Client: I have a bacterial protein and an antibody Fv, heavy and light chain, that is meant to bind it. Here are the sequences.

Target, a bacterial MoaD/ThiS family protein: MNDTVDQTVEVKVELFGRARIAADRREVTVVVPNRAGARDVAAALLESCPELEGLAVLEDGSGLLESYTLNLNGTTFIGESPVPIEPGDTLLLFSSQAGG

Starting antibody, VH then VL: VH: QVQLQQSDAELVKPGASVKISCKASGYIFTIYLMHWVKQKPEQGLEWIGYIYPDDGYTKYNEKFKGKATLTADKSSSTAYMQLNSLTSEDSAVYFCKMDNLYYWGQGTTLTVSS VL: DIVMTQSQKFMSTSLGNRVSVTCKASQNIDDDLAWFQQKPGQSPKTLIYSASTRHSGVPDRFTGSGSGTDFTLTINNVQSEDLAEYFCQQDDTLPWTFGGGTKLEIK

Computed backbone of the complex, before any changes:
């Protein structure tokens, strides 16, 4: 098997604030690379939940709006640098003042 | 400890209005949607709507548009539901319910009696 | 609207038994299903959310299973305090809707 085949994982993204409202769902399931950064998650969110375009996800799908923050399992903020994503992980998408 | 404390039971006449409160504690009030649910004896549960306390955005079940008005006061961490033009069909127990964390208030009994 | 059907309105059992309460959705709701317990004269308490995740403080004898349209709440080793009505609710599609309830009686 060729190891250049992308490996992906299904992961749940729990939605808060206006993203929660726009989606009309508490969470969505997305498919991301098994090492993913905020841009990867944003693209996957746009695919699974187009209601987030121009709200939590930039219109071109290239990333999250500046007012949104992504967290892995409530323990690790996800920025531009990819991090490992495992089956059973939960991502949290907040609409608030990051760094508080 | 998350707690949703609702106002006391109400006995009101047909045609009146009532405002039921739900005071939240033990979490950041503005982060979660607050739902309202109606329960009639032997008839089950109905979702009325929700409010997002941060900015006051509301969403209603079409069945309750015009009947219920949802508001929130961030400074007191209190959500409110006003019911207008009351009839006997509005006699029920009303609950507030927190989104995502699934906590319920203790309920407020409304009796509409002529 | 998504119709949530609990076909068993009443169930009767004995202490220590295993019972299953069922809930069927009229369309796919993934795992967006919660179970509530309501004892007489009390407010509902959340038992299970996301179909199978036990809420804080809920004994492990309560388990939820299923996805899509068919869901089950299983109560193992039924205790006297389990005398209650059990409701399912979907939170997949507006308006959010509830099942009609299943009353569990203990002989």
């Amino acid at each position: 098997m060729n190891d250049t085949v992308d490996q992906t994982v299904e992961v749940k993204v729990e939605l808060f604030g206006r993203a929660r409202i726009a989606a009309d769902r508490r969470e969505v399931t997305v498919v991301v690379p098994n090492r993913a950064g905020a841009r990867d998650v944003a693209a996957a969110l746009l695919e699974s939940c187009p209601e987030l375009e121009g709200l939590a996800v930039l219109e071109d799908g290239s990333g999250l709006l500046e007012s949104y923050t992504l967290n892995l399992n409530g323990t690790t903020f996800i920025g531009e640098s990819p991090v490992p994503i495992e089956p059973g992980d939960t991502l949290l998408l907040f609409s608030s003042q990051a760094g508080g | 400890q998350v707690q949703l404390q609702q106002s006391d039971a109400e006995l009101v006449k047909p045609g009146a209005s009532v405002k039921i409160s739900c005071k939240a504690s033990g979490y950041i009030f503005t982060i979660y949607l607050m739902h309202w649910v109606k329960q009639k004896p032997e008839q089950g549960l109905e979702w009325i709507g929700y409010i997002y306390p941060d900015d006051g955005y509301t969403k209603y079940n079409e069945k309750f548009k015009g009947k219920a008005t949802l508001t929130a006061d961030k400074s007191s961490s209190t959500a409110y539901m006003q019911l207008n033009s009351l009839t006997s069909e509005d006699s029920a127990v009303y609950f507030c319910k927190m989104d995502n964390l699934y906590y319920w208030g203790q309920g407020t009994t409304l009796t509409v009696s002529s | 609207d998504i119709v949530m059907t609990q076909s068993q309105k009443f169930m009767s059992t004995s202490l220590g038994n295993r019972v299953s309460v069922t809930c069927k959705a009229s369309q796919n709701i993934d795992d967006d299903l919660a179970w509530f317990q309501q004892k007489p004269g009390q407010s509902p308490k959340t038992l299970i959310y996301s179909a199978s995740t036990r809420h804080s403080g809920v004994p492990d004898r309560f388990t939820g299973s299923g996805s899509g349209t068919d869901f089950t709440l299983t109560i193992n080793n039924v205790q006297s305090e389990d005398l209650a009505e059990y409701f399912c609710q979907q939170d997949d599609t507006l308006p959010w809707t509830f099942g009609g309830g299943t009353k569990l009686e203990i002989k």

What does the site look like?

Consultant: This family consists of small sulfur-carrier proteins with a ubiquitin-like fold. The modelled site is rich in arginine: target R18 and R20 lie in a helix with I21, and target R25 and R26 in a loop. Acids sit among them, namely target E14, D24 and E27, and target F16 and I21 offer greasy surface. I write H: for heavy-chain residues and L: for light-chain ones, numbered sequentially along each chain. Every structure and binding outcome we discuss is computed by a structure prediction model; nothing has been measured.

Client: Take the starting antibody as the baseline. Assuming the H:Y52Q/H:D99M candidate were built, would it beat the baseline at binding the target?

Consultant: Probably not; it is predicted to fall far short. In the baseline, H:Y52 in CDR-H2 packs against target G17 and I21, and H:D99 in CDR-H3 forms a salt bridge with target R20. With both mutations the model settles on no reliable placement. Glutamine has no aromatic ring and methionine no charge, so either loss could contribute; the pair can't be separated. The baseline stays.

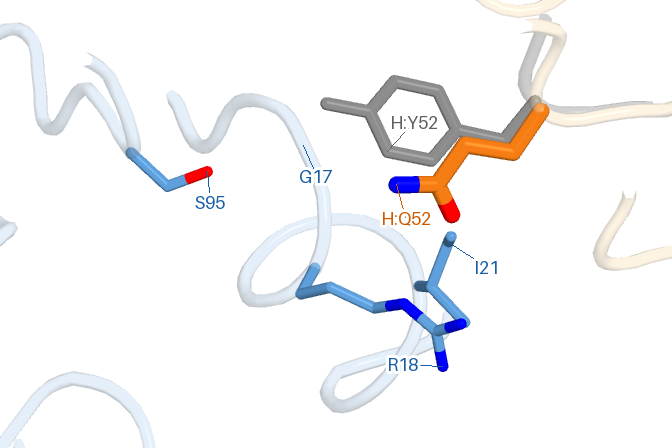
H:Y52Q laid onto the earlier design's pose, with the old side chain in gray, the new one in orange and target G17, R18, I21 and S95 in blue. Dashes in these pictures mark polar contacts in a single prediction; some don't hold up in repeat predictions, and the text doesn't count them.

Client: I'm tempted to drop L:W96L from the panel. Would that mean missing a better binder?

Consultant: No, it is predicted to bind about the same. L:W96, in CDR-L3, only grazes target R20, and leucine makes no lasting contact, so there is little to lose. Elsewhere H:D99 picks up a salt bridge and a backbone hydrogen bond with target R26, while H:K97 comes near that arginine with the same charge. The baseline is unchanged.

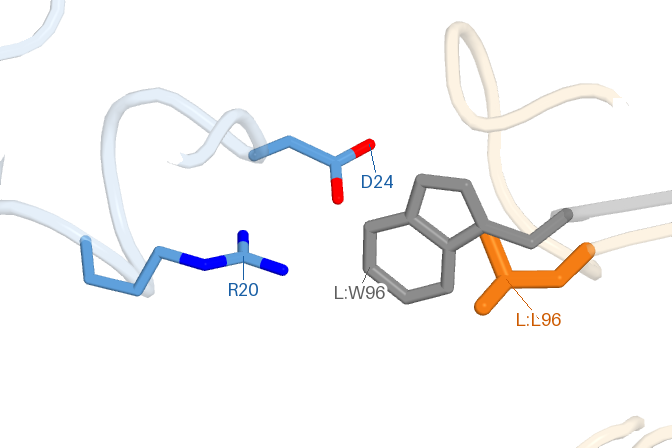
L:W96L beside target R20 and D24.

Client: H:I31T/H:H35Q: good idea or bad idea for binding?

Consultant: Bad idea; predicted binding drops. Both positions are in CDR-H1. H:I31 packs on target F16, while H:H35 has only a marginal contact with target R20. The new side chains can't be placed with confidence. Threonine is smaller and more polar than isoleucine, which probably suits a phenylalanine less well, but the two mutations came together. We keep the baseline.

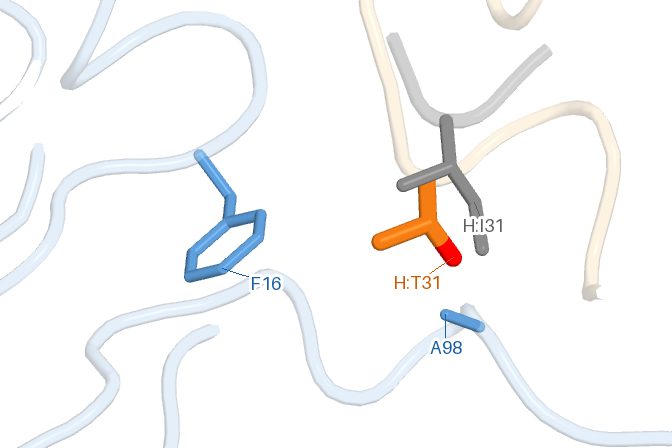
H:I31T near target F16 and A98.

Client: Summarise the binding consequence of the H:D55T candidate.

Consultant: Strongly reduced binding, by prediction. H:D55 in CDR-H2 forms a salt bridge with target R18. Threonine carries no charge to answer that arginine, which is the likely reason the model loses its confident pose. This is a single mutation, so the effect belongs to position 55. The baseline holds.

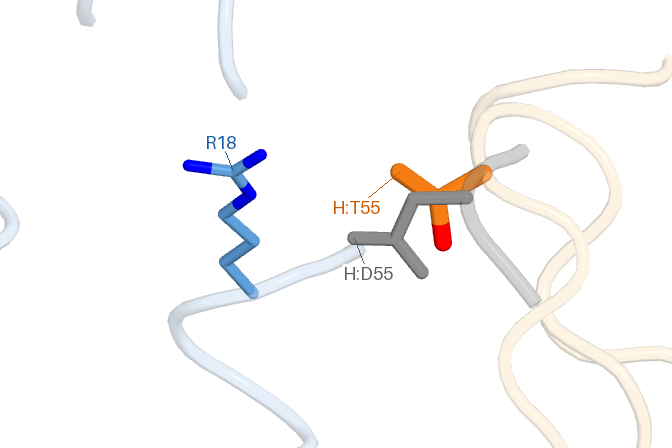
H:D55T facing target R18.

Client: Rate H:D55Y as positive, negative, or null for affinity.

Consultant: Negative, most likely, and by a large margin. The same salt bridge with target R18 is at stake. Tyrosine is much larger than threonine and brings an aromatic ring, yet it is also uncharged, and again no dependable pose emerges. Bulk doesn't seem to replace the negative charge here. The baseline remains as it was.

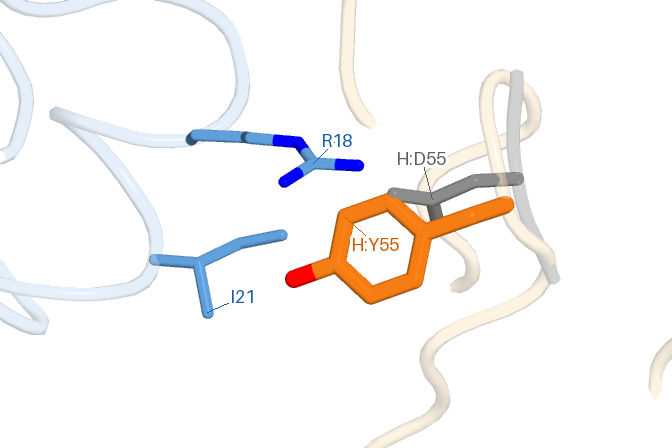
H:D55Y with target R18 and I21.

Client: How does H:Y57E/L:D31E change affinity for the target?

Consultant: It probably lowers it a great deal. H:Y57 in CDR-H2 packs on target R18 and I21; L:D31 in CDR-L1 hardly meets target K12. Glutamate at 57 could in principle attract R18, but it gives up the aromatic surface, and that may matter more. The L:D31E change keeps its charge, though its share of the result isn't isolated. The model offers no trustworthy contacts for either new residue, and the baseline stands.

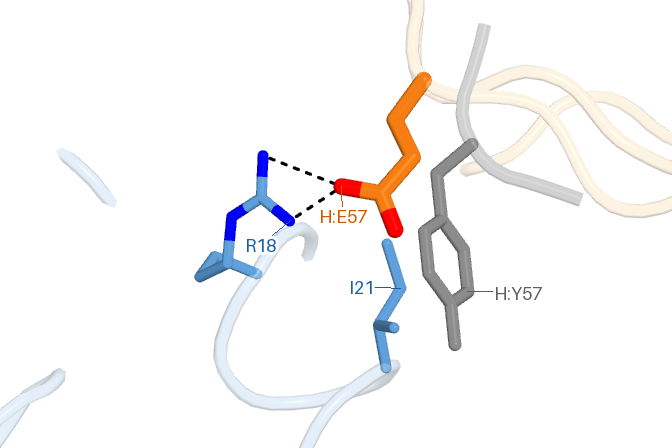
H:Y57E beside target R18 and I21.

Client: Assuming the H:Y57S/L:D30F candidate were built, would it beat the baseline?

Consultant: Probably not; the prediction puts it far behind. Serine is too small to cover target R18 and I21 as H:Y57 does. L:D30, in CDR-L1, has just a slight contact with target R25, and phenylalanine removes its charge. Neither replacement has a confident position, and this pair alone can't say which one does the damage. No change to the baseline.

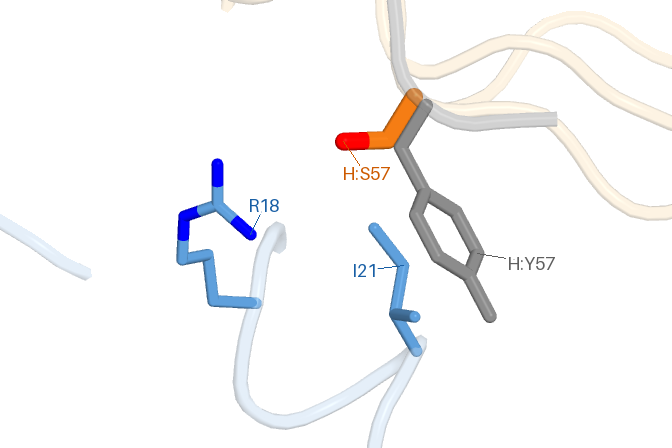
H:Y57S beside target R18 and I21.

Client: I'm tempted to drop H:Y57G. Would that mean missing a better binder?

Consultant: No, drop it; predicted binding declines sharply. Here position 57 changes alone. Glycine has no side chain to pack on target R18 and I21, and the confident pose disappears. That makes the tyrosine look important in its own right, and the baseline keeps it.

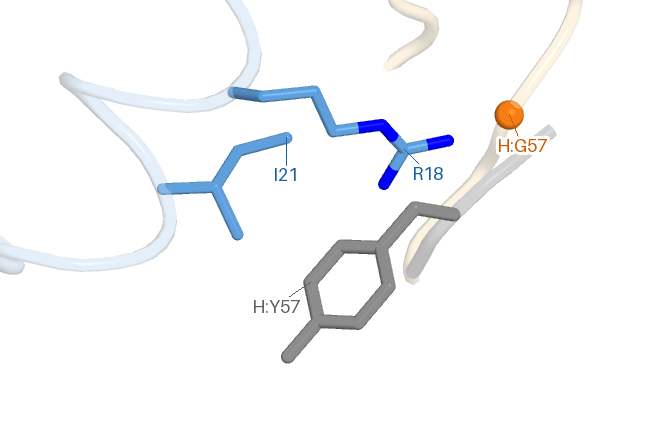
H:Y57G beside target R18 and I21.

Client: H:Y50K/L:D30Q: good idea or bad idea for binding?

Consultant: Bad idea; predicted binding falls steeply. H:Y50 in CDR-H2 packs on target I21, and L:D30 lightly touches target R25. Lysine swaps an aromatic ring for a flexible positive charge, perhaps a poor match for isoleucine in an arginine-rich site. Glutamine also removes a negative charge, so the blame may be shared. The new contacts can't be read reliably, and the baseline is kept.

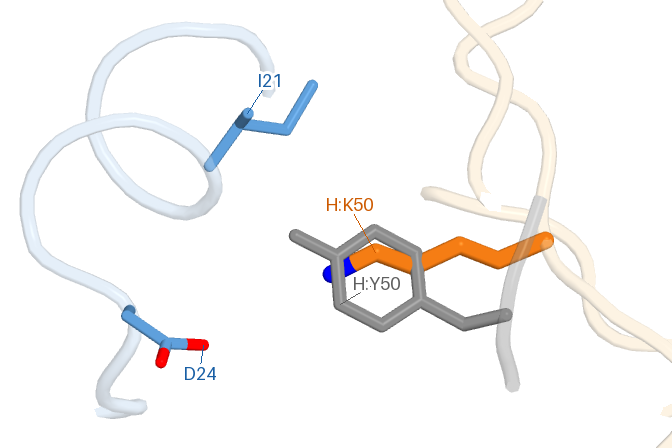
H:Y50K near target I21 and D24.

Client: Summarise the binding consequence of the H:N100E/L:W96L candidate.

Consultant: Greatly reduced binding, by prediction. H:N100 in CDR-H3 hydrogen-bonds to target E14 and packs on target R26. Glutamate would bring a negative charge towards E14, a plausible source of repulsion. L:W96L alone came out even, so suspicion falls on H:N100E, though the two might also interact. The variant has no confident pose, and the baseline survives.

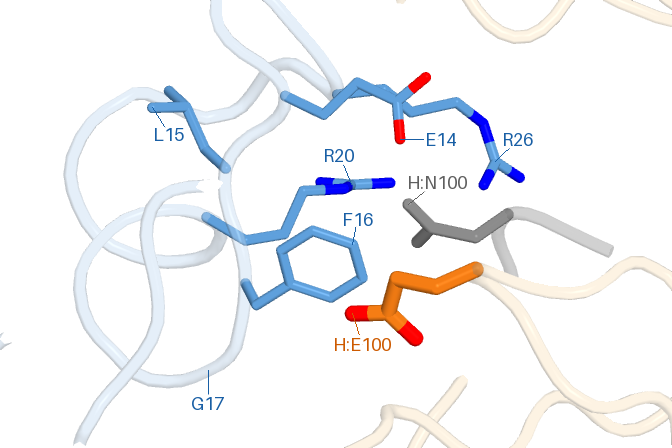
H:N100E among target E14, L15, F16, G17, R20 and R26.

Client: Rate L:D32K/L:W96Y as positive, negative, or null for affinity.

Consultant: Positive, most likely, so this becomes the new baseline. In CDR-L1, L:D32 had a salt bridge with target R25; L:K32 forms one with target E27 instead. In CDR-L3, L:Y96 hydrogen-bonds to target R20, which the tryptophan only brushed. H:D99 also gains a backbone hydrogen bond to target R26, and L:D91 now packs on that residue. The added polar contacts may explain the gain, but the two mutations can't be credited separately.

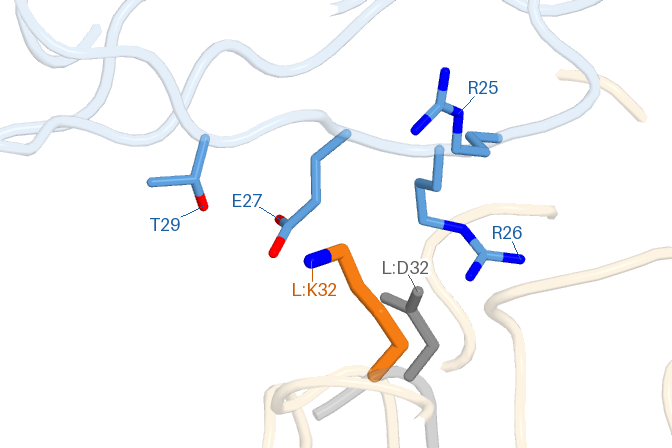
L:D32K with target R25, R26, E27 and T29.

Client: On that new baseline, how does H:D55S change affinity for the target?

Consultant: It probably lowers it. Serine is small and uncharged, and it makes no stable contact where H:D55 held target R18. H:D54 gains a hydrogen bond to target Q97, but H:Y57 no longer packs on R18, H:D99 loses its backbone hydrogen bond to target R26, and L:K32 loses its salt bridge with target E27. The missing charge is the likely starting point. The baseline carries on with aspartate.

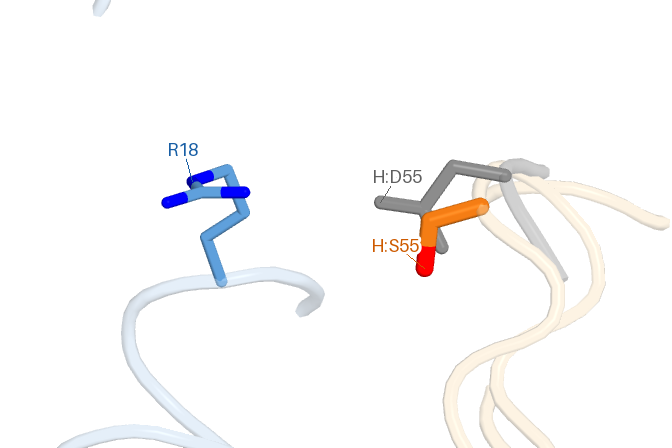
H:D55S facing target R18.

Client: Assuming the H:L33I/L:D91Y candidate were built, would it beat the baseline?

Consultant: Probably not; it is predicted to do far worse. H:L33 in CDR-H1 packs on target R20 and I21. L:D91 in CDR-L3 packs on target R26 and forms a salt bridge with it. Isoleucine resembles leucine in size and greasiness, whereas tyrosine removes a charge, so L:D91Y is the more obvious suspect, but that remains unproven. No confident contacts survive, and the baseline is retained.

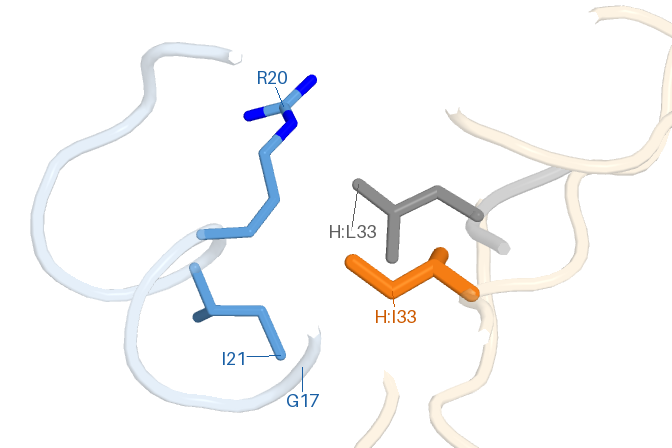
H:L33I near target G17, R20 and I21.

Client: I'm tempted to drop H:D99K/L:K32G. Would that mean missing a better binder?

Consultant: No, drop it; binding is predicted to decline heavily. H:D99 now has salt bridges with both target R20 and R26, and lysine would place a positive charge beside those two arginines. L:K32G also removes the partner of target E27. Repulsion at 99 is a reasonable inference, but the mutations were tested together and the model gives no firm pose. The baseline doesn't move.

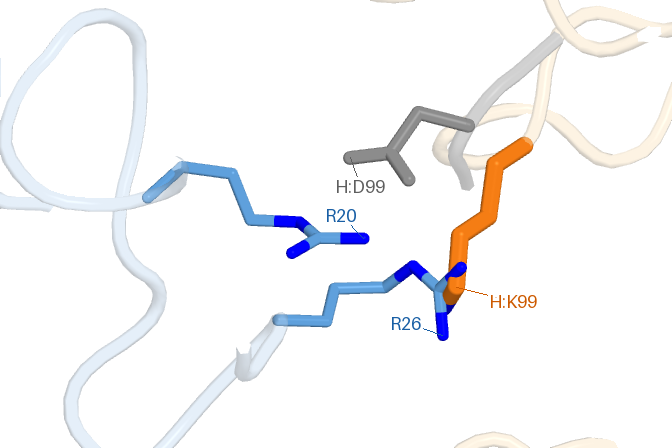
H:D99K laid onto the earlier design's pose, with target R20 and R26.

Client: L:Y49L/L:D92R: good idea or bad idea for binding?

Consultant: Good idea; predicted affinity rises, and this is the new baseline. L:Y49, a framework residue, had no steady contact, while L:L49 packs on target R26. In CDR-L3, L:D92 scarcely met target D24 and R25; L:R92 packs on R25 despite their like charges. L:S50 gains hydrogen bonds to target R26 and E27, and the side chain of L:Y96 gains one to the backbone of target D24. In exchange, H:D99 loses its backbone hydrogen bond to R26 and L:D91 its packing there. The new contacts may outweigh those losses, but neither mutation earns the credit alone.

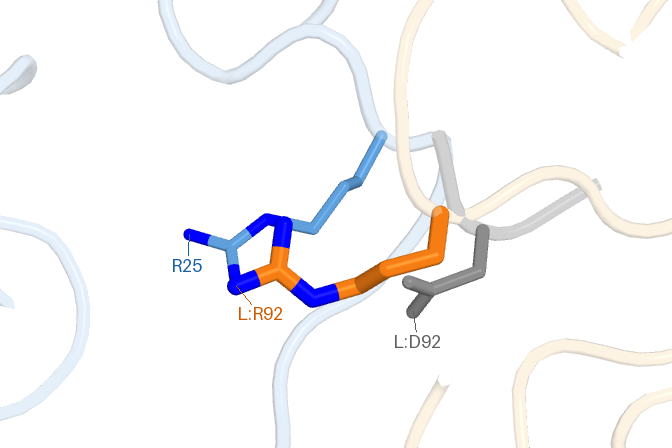
L:D92R beside target R25.

Client: Summarise the binding consequence of the L:K32D candidate against this baseline.

Consultant: Unaltered binding, by prediction. L:K32 packs on target E27 and forms a salt bridge with it; aspartate puts a like charge there instead. One would expect a penalty, and the contacts don't explain why none appears. The salt bridge may simply count for little in this setting. The baseline keeps its lysine.

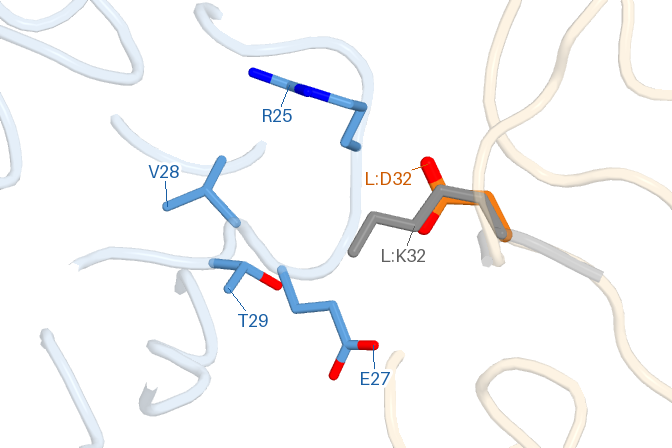
L:K32D with target R25, E27, V28 and T29.

Client: Rate L:L94S as positive, negative, or null for affinity.

Consultant: Positive, most likely, and by a large margin; it becomes the baseline. L:L94 in CDR-L3 packs on target D24. L:S94 hydrogen-bonds to D24 through both its side chain and its backbone. Around the same acid, H:K59 gains a salt bridge, and L:Y96 gains packing and a further hydrogen bond. A small polar residue probably suits an aspartate better than a greasy one does, and here the mutation stands alone.

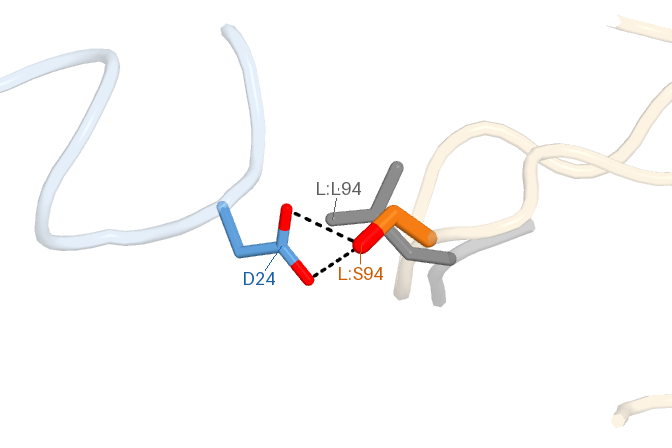
L:L94S beside target D24.

Client: Which design is the overall best, then?

Consultant: That last one. It carries L:D32K, L:Y49L, L:D92R, L:L94S and L:W96Y, with the heavy chain untouched. It is predicted to bind far better than the starting antibody, and its modelled interface is confident.

Final antibody, VH then VL: VH: QVQLQQSDAELVKPGASVKISCKASGYIFTIYLMHWVKQKPEQGLEWIGYIYPDDGYTKYNEKFKGKATLTADKSSSTAYMQLNSLTSEDSAVYFCKMDNLYYWGQGTTLTVSS VL: DIVMTQSQKFMSTSLGNRVSVTCKASQNIDDKLAWFQQKPGQSPKTLILSASTRHSGVPDRFTGSGSGTDFTLTINNVQSEDLAEYFCQQDRTSPYTFGGGTKLEIK

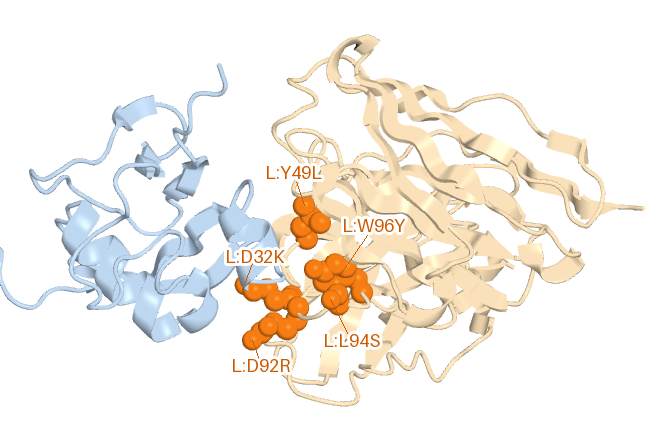
The whole final complex, with the target in pale blue, the antibody in pale orange and the side chains that differ from the start as orange spheres.

Client: What does this target want from a binder?

Consultant: The predictions favor negative charge opposite the arginines. H:D55 is the clearest case: threonine, tyrosine and serine each lose out as single mutations at target R18. H:D99, facing target R20, and L:D91, facing target R26, look similar, but were tested only alongside other changes.

They also favor aromatic surface from CDR-H2 over target I21. H:Y57 has the best support, since glycine alone does great harm and the serine and glutamate pairs agree. Keeping H:Y50 and H:Y52, and the greasy H:I31 and H:L33, is sensible on weaker, paired evidence.

Around target D24, favor polar partners: L:S94 has direct support, while L:Y96 arrived in a successful pair. L:Y49L and L:D92R are worth keeping together, since neither was tested alone. Position L:32 looks tolerant, with lysine and aspartate predicted even in the later design.

What to avoid is stripping the charge from H:D55 or the ring from H:Y57. Be wary, too, of adding positive charge at H:50 or H:99, or negative charge at H:100 near target E14, though those warnings rest on combined mutations.